# Substitutions in an antibody Fv against a Pandoraea heavy metal transporter

The target was a heavy metal transporter from Pandoraea.

Target sequence: MIGSRQKGYRSSGSPPDSPNLEPVGQLLKEYIMQVQVEGMSCGHCVKAVTRAITERDAAAKVNVDLGAGRVDVDSRLSPAEVTAAIADAGYTVKGTN

Starting Fv, numbered sequentially along each chain: VH: DVQLQESGPSLVKPSQTLSLTCSVTGDSSKIYFWSWIRKFPGNRLEYMGFVHRTGSTGYNPSLKSRISITRDTSKNQYYLDLNSVTTEDTATYYCANNPGEYWGQGTLVTVSA VL: DIVLTQSPATLSVTPGNSVSLSCRASQSVGKILHWYQQKSHESPRLLIKYANIRNSGIPSRFSGSGSGTDFTLSINSVETEDFGMYFCQQGFDDNFTFGGGTKLEIK

The predicted pose of the binder on its target:
């Protein structure tokens, strides 16, 4: 039993076997890294952290929640690379999700 | 558990450089910014600038030709130099972190001939 | 330069009543807006950070609201210890300007 409806999954019929005309790449889940960061308190901090990341991945999308001390990163960089970028900008990474 | 204290002269003559020291004691591991702020007669606060733990600085544009904020991390001391002072620089000077959870007690500096 | 305009300049209140203090920015500062109290002969005391987050040890009668350009500090049931100066400060750019202050005094 796949726990189909017990697991809340819509397993109501035969599995879809037909090719979907829509590109599979359009269904990629963006992996948003959440990084807890100590020491960010201002617009200067937001710019410094954002620049440190985008210098390493120009396509990265960075959101900084100053009140929560959290940086959300949508990037091809690994968590270790993001941590290093934030540390190089002068802030302390307390954890990643 | 962290304390900031300003020190320096209480009287400076016009055209001289005002030099102040912020001494930090206790656990400063969570302080990333050291700011200087001054309070004029009449209860107006003016942000002067900061130095970050990386050494980067930001200055009030109205002061940027005259101000320097530096540090000596081995002594846990942070410095304000304000060049070419006039009587309009008479104020109480504070050091603080940002946001300003920790403040020194303030030191009154009078600029007078 | 980001200018913060506080109003009113002076606010007289009978203890027990509630008040609201206004801070308006000349351009958006997002939520990077802090509130301080300063009593005579004391250093400023951080009340509210990032528009609406109460600093540690601050009584729950203090609260903040707003984003962008319009911000409010609310004090429910003002106590005699609350009288003094109140300042807002923005941290959006590299020059963390203060507002001109509101004096809260006993009516």

Nothing here was measured; every structure and outcome is a computed prediction.

## Round 1: heavy-chain Ser56Glu

Heavy-chain Ser56, in CDR-H2, only grazed target His44. Here Ser56Glu raised predicted binding, and it entered the baseline.

The glutamate hydrogen-bonded to His44 and rested against it. Its greater length probably brought a good acceptor within reach of the histidine ring.

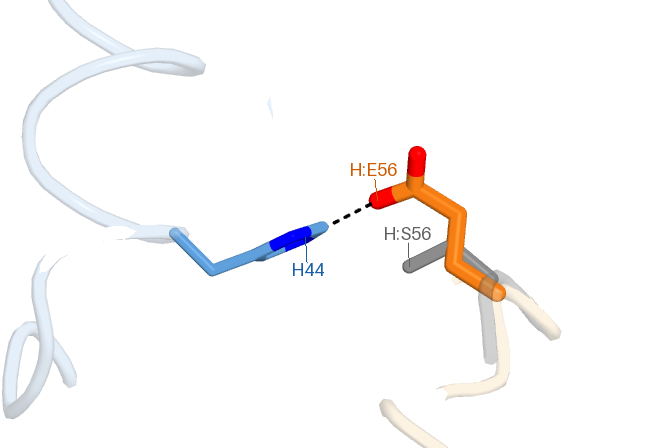
Heavy-chain Ser56Glu beside target His44, with the old side chain gray, the new one orange and the target blue. Here and below, any dashes link polar atoms that lie close in one sampled model; the discussion ignores those that don't recur across predictions.

## Round 2: heavy-chain Thr54Ile/Gly58Ala and light-chain Phe96Gln

In CDR-H2, Thr54 brushed target Ala89 and Gly90, while Gly58 made no lasting contact. Light-chain Phe96, in CDR-L3, lay against target Cys42. The computed verdict was an improved binder, and all three substitutions were carried forward.

Ile54 packed against Gly90, Ala58 stayed off the target, and Gln96 only skimmed Cys42. Light-chain Asp94 traded its packing against target His44 for a salt bridge with target Lys47. The new packing and charge pair may have helped, but no single substitution can be credited.

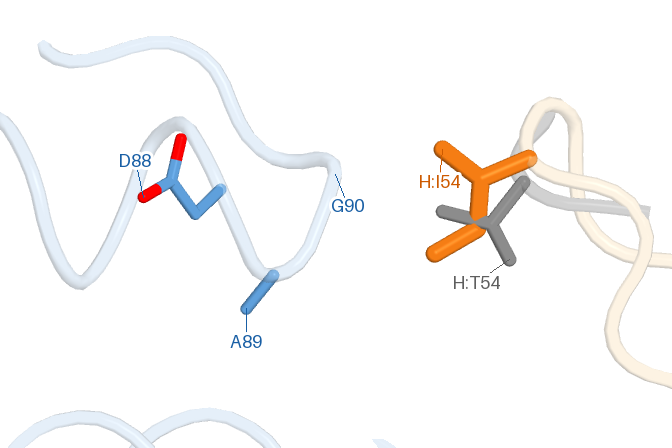
Heavy-chain Thr54Ile near target Asp88, Ala89 and Gly90.

## Round 3: heavy-chain Asn98Tyr

Heavy-chain Asn98, in CDR-H3, hydrogen-bonded to target Ser41 through both backbone and side chain. Asn98Tyr was predicted to strongly disfavor complex formation and was dropped.

The tyrosine bonded to the backbone of Ser41 and pressed against Ser41 and target Cys42, but the original bonds and the salt bridge to target Lys47 disappeared. The ring was probably too bulky to preserve the close polar fit.

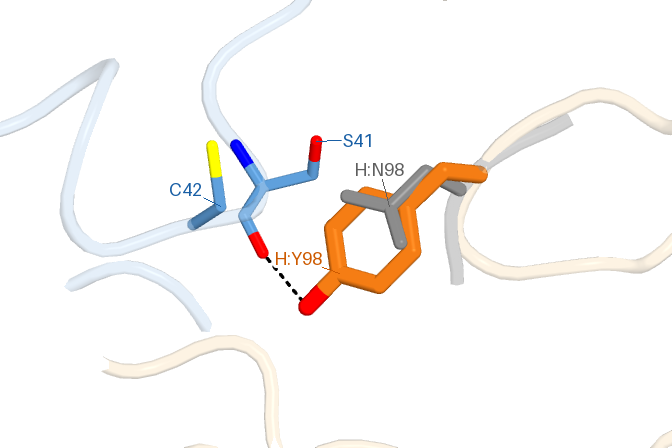
Heavy-chain Asn98Tyr with target Ser41 and Cys42.

## Round 4: heavy-chain Tyr32Arg/Pro99Leu and light-chain Ile53Phe

Heavy-chain Tyr32, in CDR-H1, hydrogen-bonded to target Glu38 and Thr92 and lay against Glu38, Gly39 and Tyr91. Pro99 in CDR-H3 grazed target Ser41, and Ile53 in CDR-L2 covered target Gly67. Modelling placed the variant far below the baseline, which stood.

No reliable pose emerged, so contacts could not explain the result. Losing the tyrosine was one plausible cause.

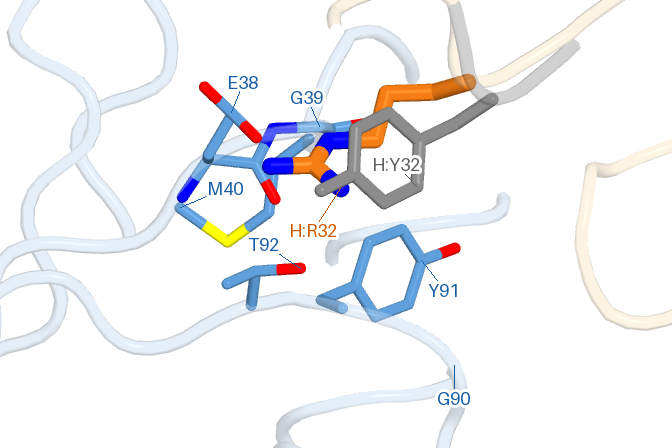
Heavy-chain Tyr32Arg laid onto the earlier pose, near target Glu38, Gly39, Tyr91 and Thr92.

## Round 5: heavy-chain Asn98Lys and light-chain Ile53Leu/Asp94Asn

Heavy-chain Asn98 held target Ser41, light-chain Ile53 met target Gly67, and Asp94 in CDR-L3 paired with target Lys47. In brief, the prediction was much worse, and nothing was kept.

Lys98 reached target Cys42 but retained only the backbone bond to Ser41, and heavy-chain Phe33 lost Cys42. Leu53 still met Gly67, while neutral Asn94 rested against target His44 without a salt bridge. Either lost polar interaction could have contributed.

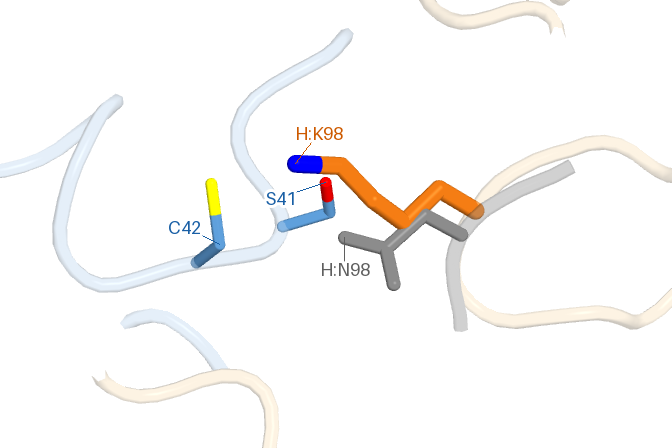
Heavy-chain Asn98Lys with target Ser41 and Cys42.

## Round 6: heavy-chain Tyr32Lys

This round changed only heavy-chain Tyr32, which linked target Glu38 and Thr92. When introduced into the binder, Tyr32Lys severely impaired predicted binding and was discarded.

The complex could not be modelled with confidence. Lysine might seem a natural partner for Glu38, but a flexible positive side chain apparently could not replace a flat ring bearing a hydroxyl.

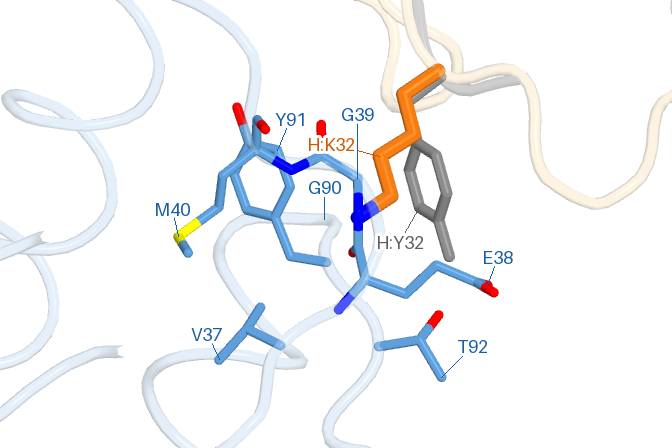
Heavy-chain Tyr32Lys laid onto the earlier pose, near target Glu38, Gly39, Tyr91 and Thr92.

## Round 7: heavy-chain Phe50His

Heavy-chain Phe50, in CDR-H2, rested against target His44. Here Phe50His sharply lowered predicted binding, so phenylalanine stayed.

His50 made no persistent contact. Heavy-chain Phe33 also lost His44, while light-chain Asp94 settled against it and gave up target Lys47. The smaller, more polar ring probably supported His44 less well, disturbing its neighbors.

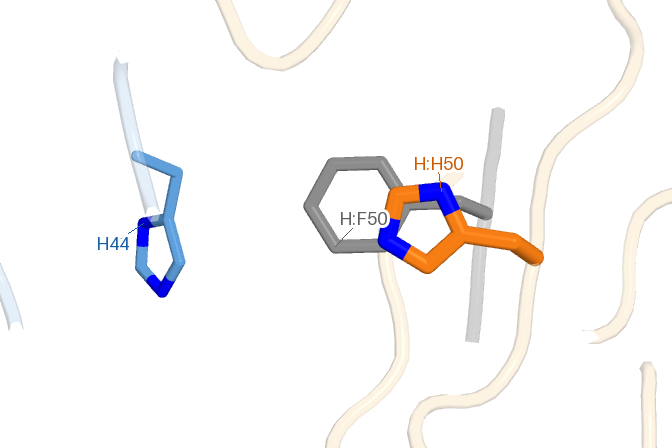
Heavy-chain Phe50His beside target His44.

## Round 8: heavy-chain Phe33Ser/Phe50Gly and light-chain Gly91Asn

Phe33 in CDR-H1 touched target Cys42, His44 and Cys45, and heavy-chain Phe50 also met His44. Gly91 in CDR-L3 shared a backbone-to-backbone hydrogen bond with target Gly43. The computed verdict was a badly impaired binder, which was set aside.

Asn91 kept that bond and added contact with Cys42, but Ser33 and Gly50 no longer engaged the target. Heavy-chain Asn98 lost its backbone bond, and the salt bridge broke. Removing both rings likely left this surface poorly filled.

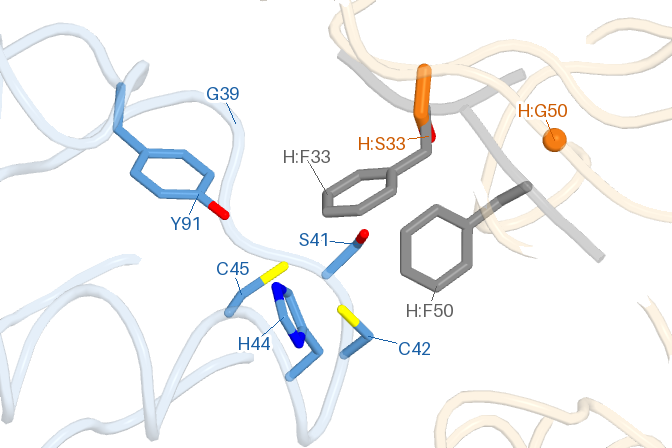
Heavy-chain Phe33Ser/Phe50Gly around target Cys42, His44 and Cys45.

## Round 9: light-chain Tyr50Phe

Light-chain Tyr50, in CDR-L2, lay against target Ser41, Leu66 and Gly67 and hydrogen-bonded to the Ser41 backbone. By prediction, Tyr50Phe likely left complex formation about unchanged, and the baseline kept tyrosine.

Phenylalanine preserved the packing without the hydrogen bond, suggesting that the hydroxyl added little. A bond to the target often merely replaces one to water.

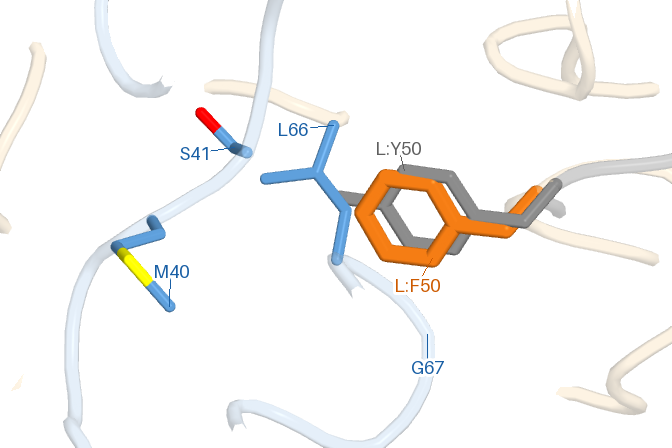
Light-chain Tyr50Phe among target Met40, Ser41, Leu66 and Gly67.

## Round 10: heavy-chain Tyr32Lys and light-chain Phe92Leu/Asp94Asn

Heavy-chain Tyr32 bonded to target Glu38 and Thr92. In CDR-L3, Phe92 skimmed target Gly43 and His44, and Asp94 paired with target Lys47. Modelling put this combination far below the baseline, and it was dropped.

Its pose was too uncertain to interpret. Tyr32Lys had caused a large predicted loss alone, so the round revealed little about the light-chain substitutions.

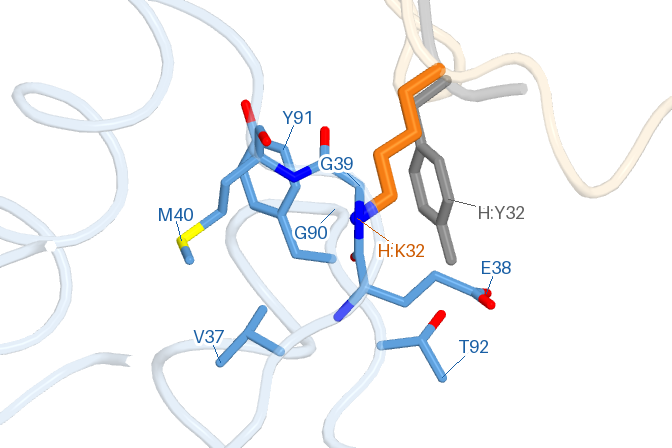
This variant's heavy-chain Tyr32Lys laid onto the earlier pose, near target Glu38, Tyr91 and Thr92.

## Round 11: heavy-chain Tyr32Ile

Heavy-chain Tyr32, spanning target Glu38, Gly39, Tyr91 and Thr92, now became a branched aliphatic residue. In a word, the prediction was worse, and by a wide margin, so tyrosine remained.

Ile32 touched only Gly39. Gains elsewhere, including a hydrogen bond from heavy-chain His52 to target Tyr91, did not compensate. Hydrophobicity alone seemed insufficient without tyrosine's reach and hydrogen bonding.

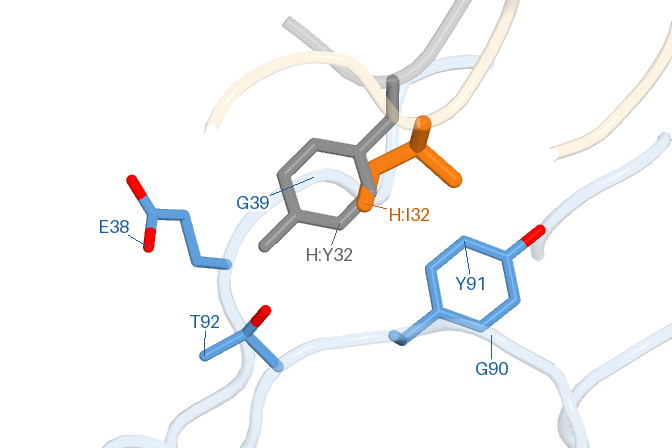
Heavy-chain Tyr32Ile with target Glu38, Gly39, Tyr91 and Thr92.

## Round 12: light-chain Phe92Tyr

Light-chain Phe92 made only glancing contact with target Gly43 and His44. When introduced, Phe92Tyr had essentially no effect on predicted binding and was not adopted.

Tyrosine touched the same residues just as lightly, so its hydroxyl presumably found no useful partner.

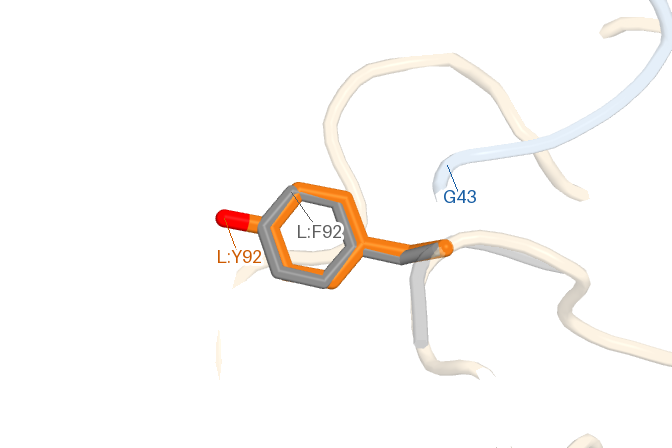
Light-chain Phe92Tyr near target Gly43.

## Round 13: light-chain Ile32Leu/Tyr50Asp/Asp94Gly

Ile32 in CDR-L1 lay against target Cys42 and Leu66. Light-chain Tyr50 covered target Ser41, Leu66 and Gly67, and light-chain Asp94 paired with target Lys47. Here the substitutions greatly lowered predicted binding, and none was kept.

No dependable pose was available to show why. Replacing a ring with a charge beside Leu66 and removing the salt bridge were both plausible costs.

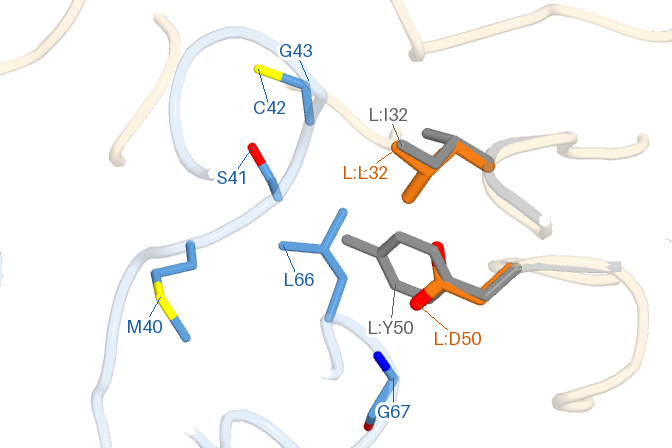
Light-chain Ile32Leu/Tyr50Asp laid onto the earlier pose, near target Ser41, Cys42, Leu66 and Gly67.

## Round 14: heavy-chain Phe33Ile/Arg53Lys/Asn98Ser

Heavy-chain Phe33 contacted target Cys42, His44 and Cys45, Arg53 in CDR-H2 brushed target Gly90, and heavy-chain Asn98 bonded to target Ser41. The computed verdict was an improved binder, which became the baseline.

Ile33 packed only against Cys45, and Lys53 had no stable contact. Ser98 kept both the backbone and side-chain bonds to Ser41, unlike tyrosine or lysine, suggesting that a small polar residue suited this position. The contacts did not explain the gain, however, and no substitution was tested alone.

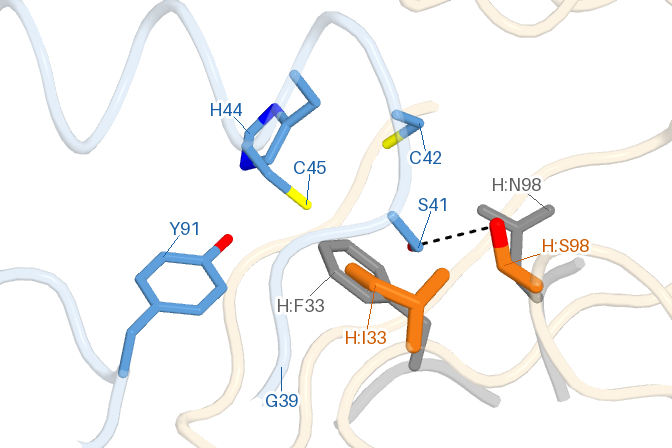
Heavy-chain Phe33Ile/Asn98Ser around target Ser41, Cys42, His44 and Cys45.

## Round 15: heavy-chain Lys30His/Tyr32Asn and light-chain Asp94Tyr

In CDR-H1, Lys30 leaned on target Glu38, and Tyr32 bonded to target Glu38 and Thr92. Light-chain Asp94 now engaged both His44 and Lys47 of the target. The substitutions were predicted to strongly disfavor complex formation, and the baseline held.

The variant could not be placed reliably on the target. Losing polar contacts from both chains may have been responsible.

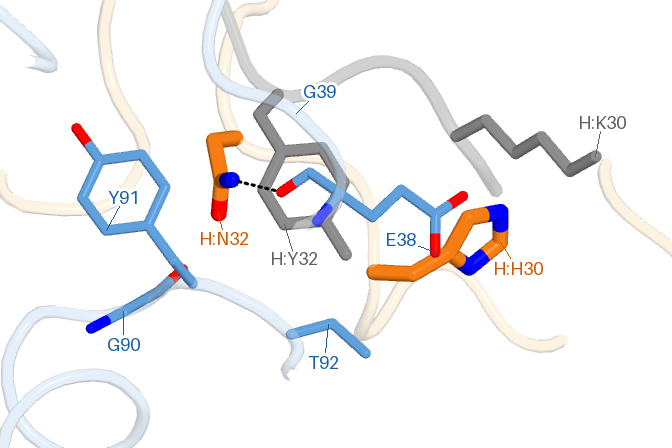
Heavy-chain Lys30His/Tyr32Asn near target Glu38, Gly39, Tyr91 and Thr92.

## Round 16: heavy-chain Tyr32Asn/Phe50Gly and light-chain Tyr50Phe

Heavy-chain Tyr32 linked target Glu38 and Thr92, heavy-chain Phe50 supported target His44, and light-chain Tyr50 covered target Ser41, Leu66 and Gly67. Modelling placed the variant far below the baseline, and it was rejected.

The binder shifted on the target. Asn32 bonded to the backbone of target Gly90 and touched Gly90 and Tyr91, Gly50 scarcely reached His44, and light-chain Phe50 retained only Ser41. Since Tyr50Phe had been neutral alone, the missing heavy-chain rings were the likelier cause.

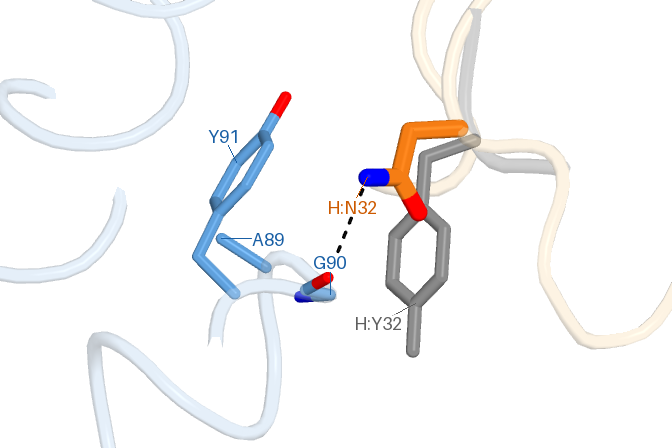
Heavy-chain Tyr32Asn near target Ala89, Gly90 and Tyr91, with the old binder laid onto the new pose.

## The final design

The best design came from round 14 and was predicted to bind far better than the start. It carried heavy-chain Phe33Ile/Arg53Lys/Thr54Ile/Ser56Glu/Gly58Ala/Asn98Ser and light-chain Phe96Gln, and its interface was modelled with confidence.

Final Fv: VH: DVQLQESGPSLVKPSQTLSLTCSVTGDSSKIYIWSWIRKFPGNRLEYMGFVHKIGETAYNPSLKSRISITRDTSKNQYYLDLNSVTTEDTATYYCANSPGEYWGQGTLVTVSA VL: DIVLTQSPATLSVTPGNSVSLSCRASQSVGKILHWYQQKSHESPRLLIKYANIRNSGIPSRFSGSGSGTDFTLSINSVETEDFGMYFCQQGFDDNQTFGGGTKLEIK

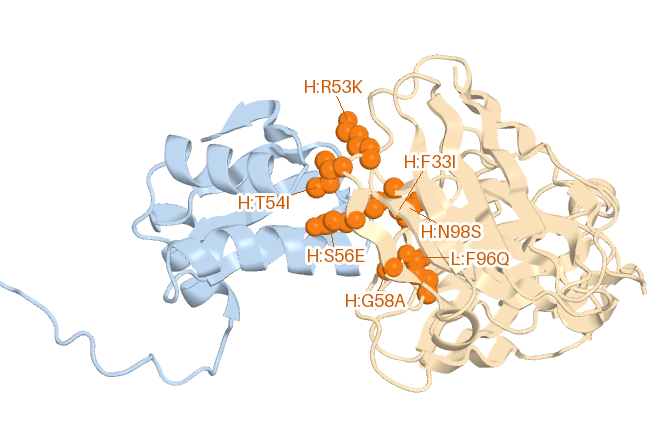
The final complex, with the target pale blue, the binder pale orange and side chains that differ from the start as orange spheres.

## What this target wants from a binder

On the heavy chain, the predictions favored tyrosine at 32, bonding to target Glu38 and Thr92, and a small polar residue at 98 for target Ser41. Target His44 was best served by phenylalanine at heavy-chain 50 and glutamate at 56, the only substitution that helped in isolation. Isoleucines at heavy-chain 33 and 54 supplied packing against target Cys45 and Gly90, though each arrived with other changes.

On the light chain, the favored designs kept an aromatic ring at 50, with Ile32 and Ile53, over target Leu66 and Gly67. They also kept the backbone bond from 91 to target Gly43 and aspartate at 94 for target His44 and Lys47, although neither position was varied alone. Hydroxyls at light-chain 50 and 92 appeared optional.

The predictions argued against replacing heavy-chain Tyr32, putting long or bulky side chains at heavy-chain 98, or making heavy-chain 50 smaller or more polar.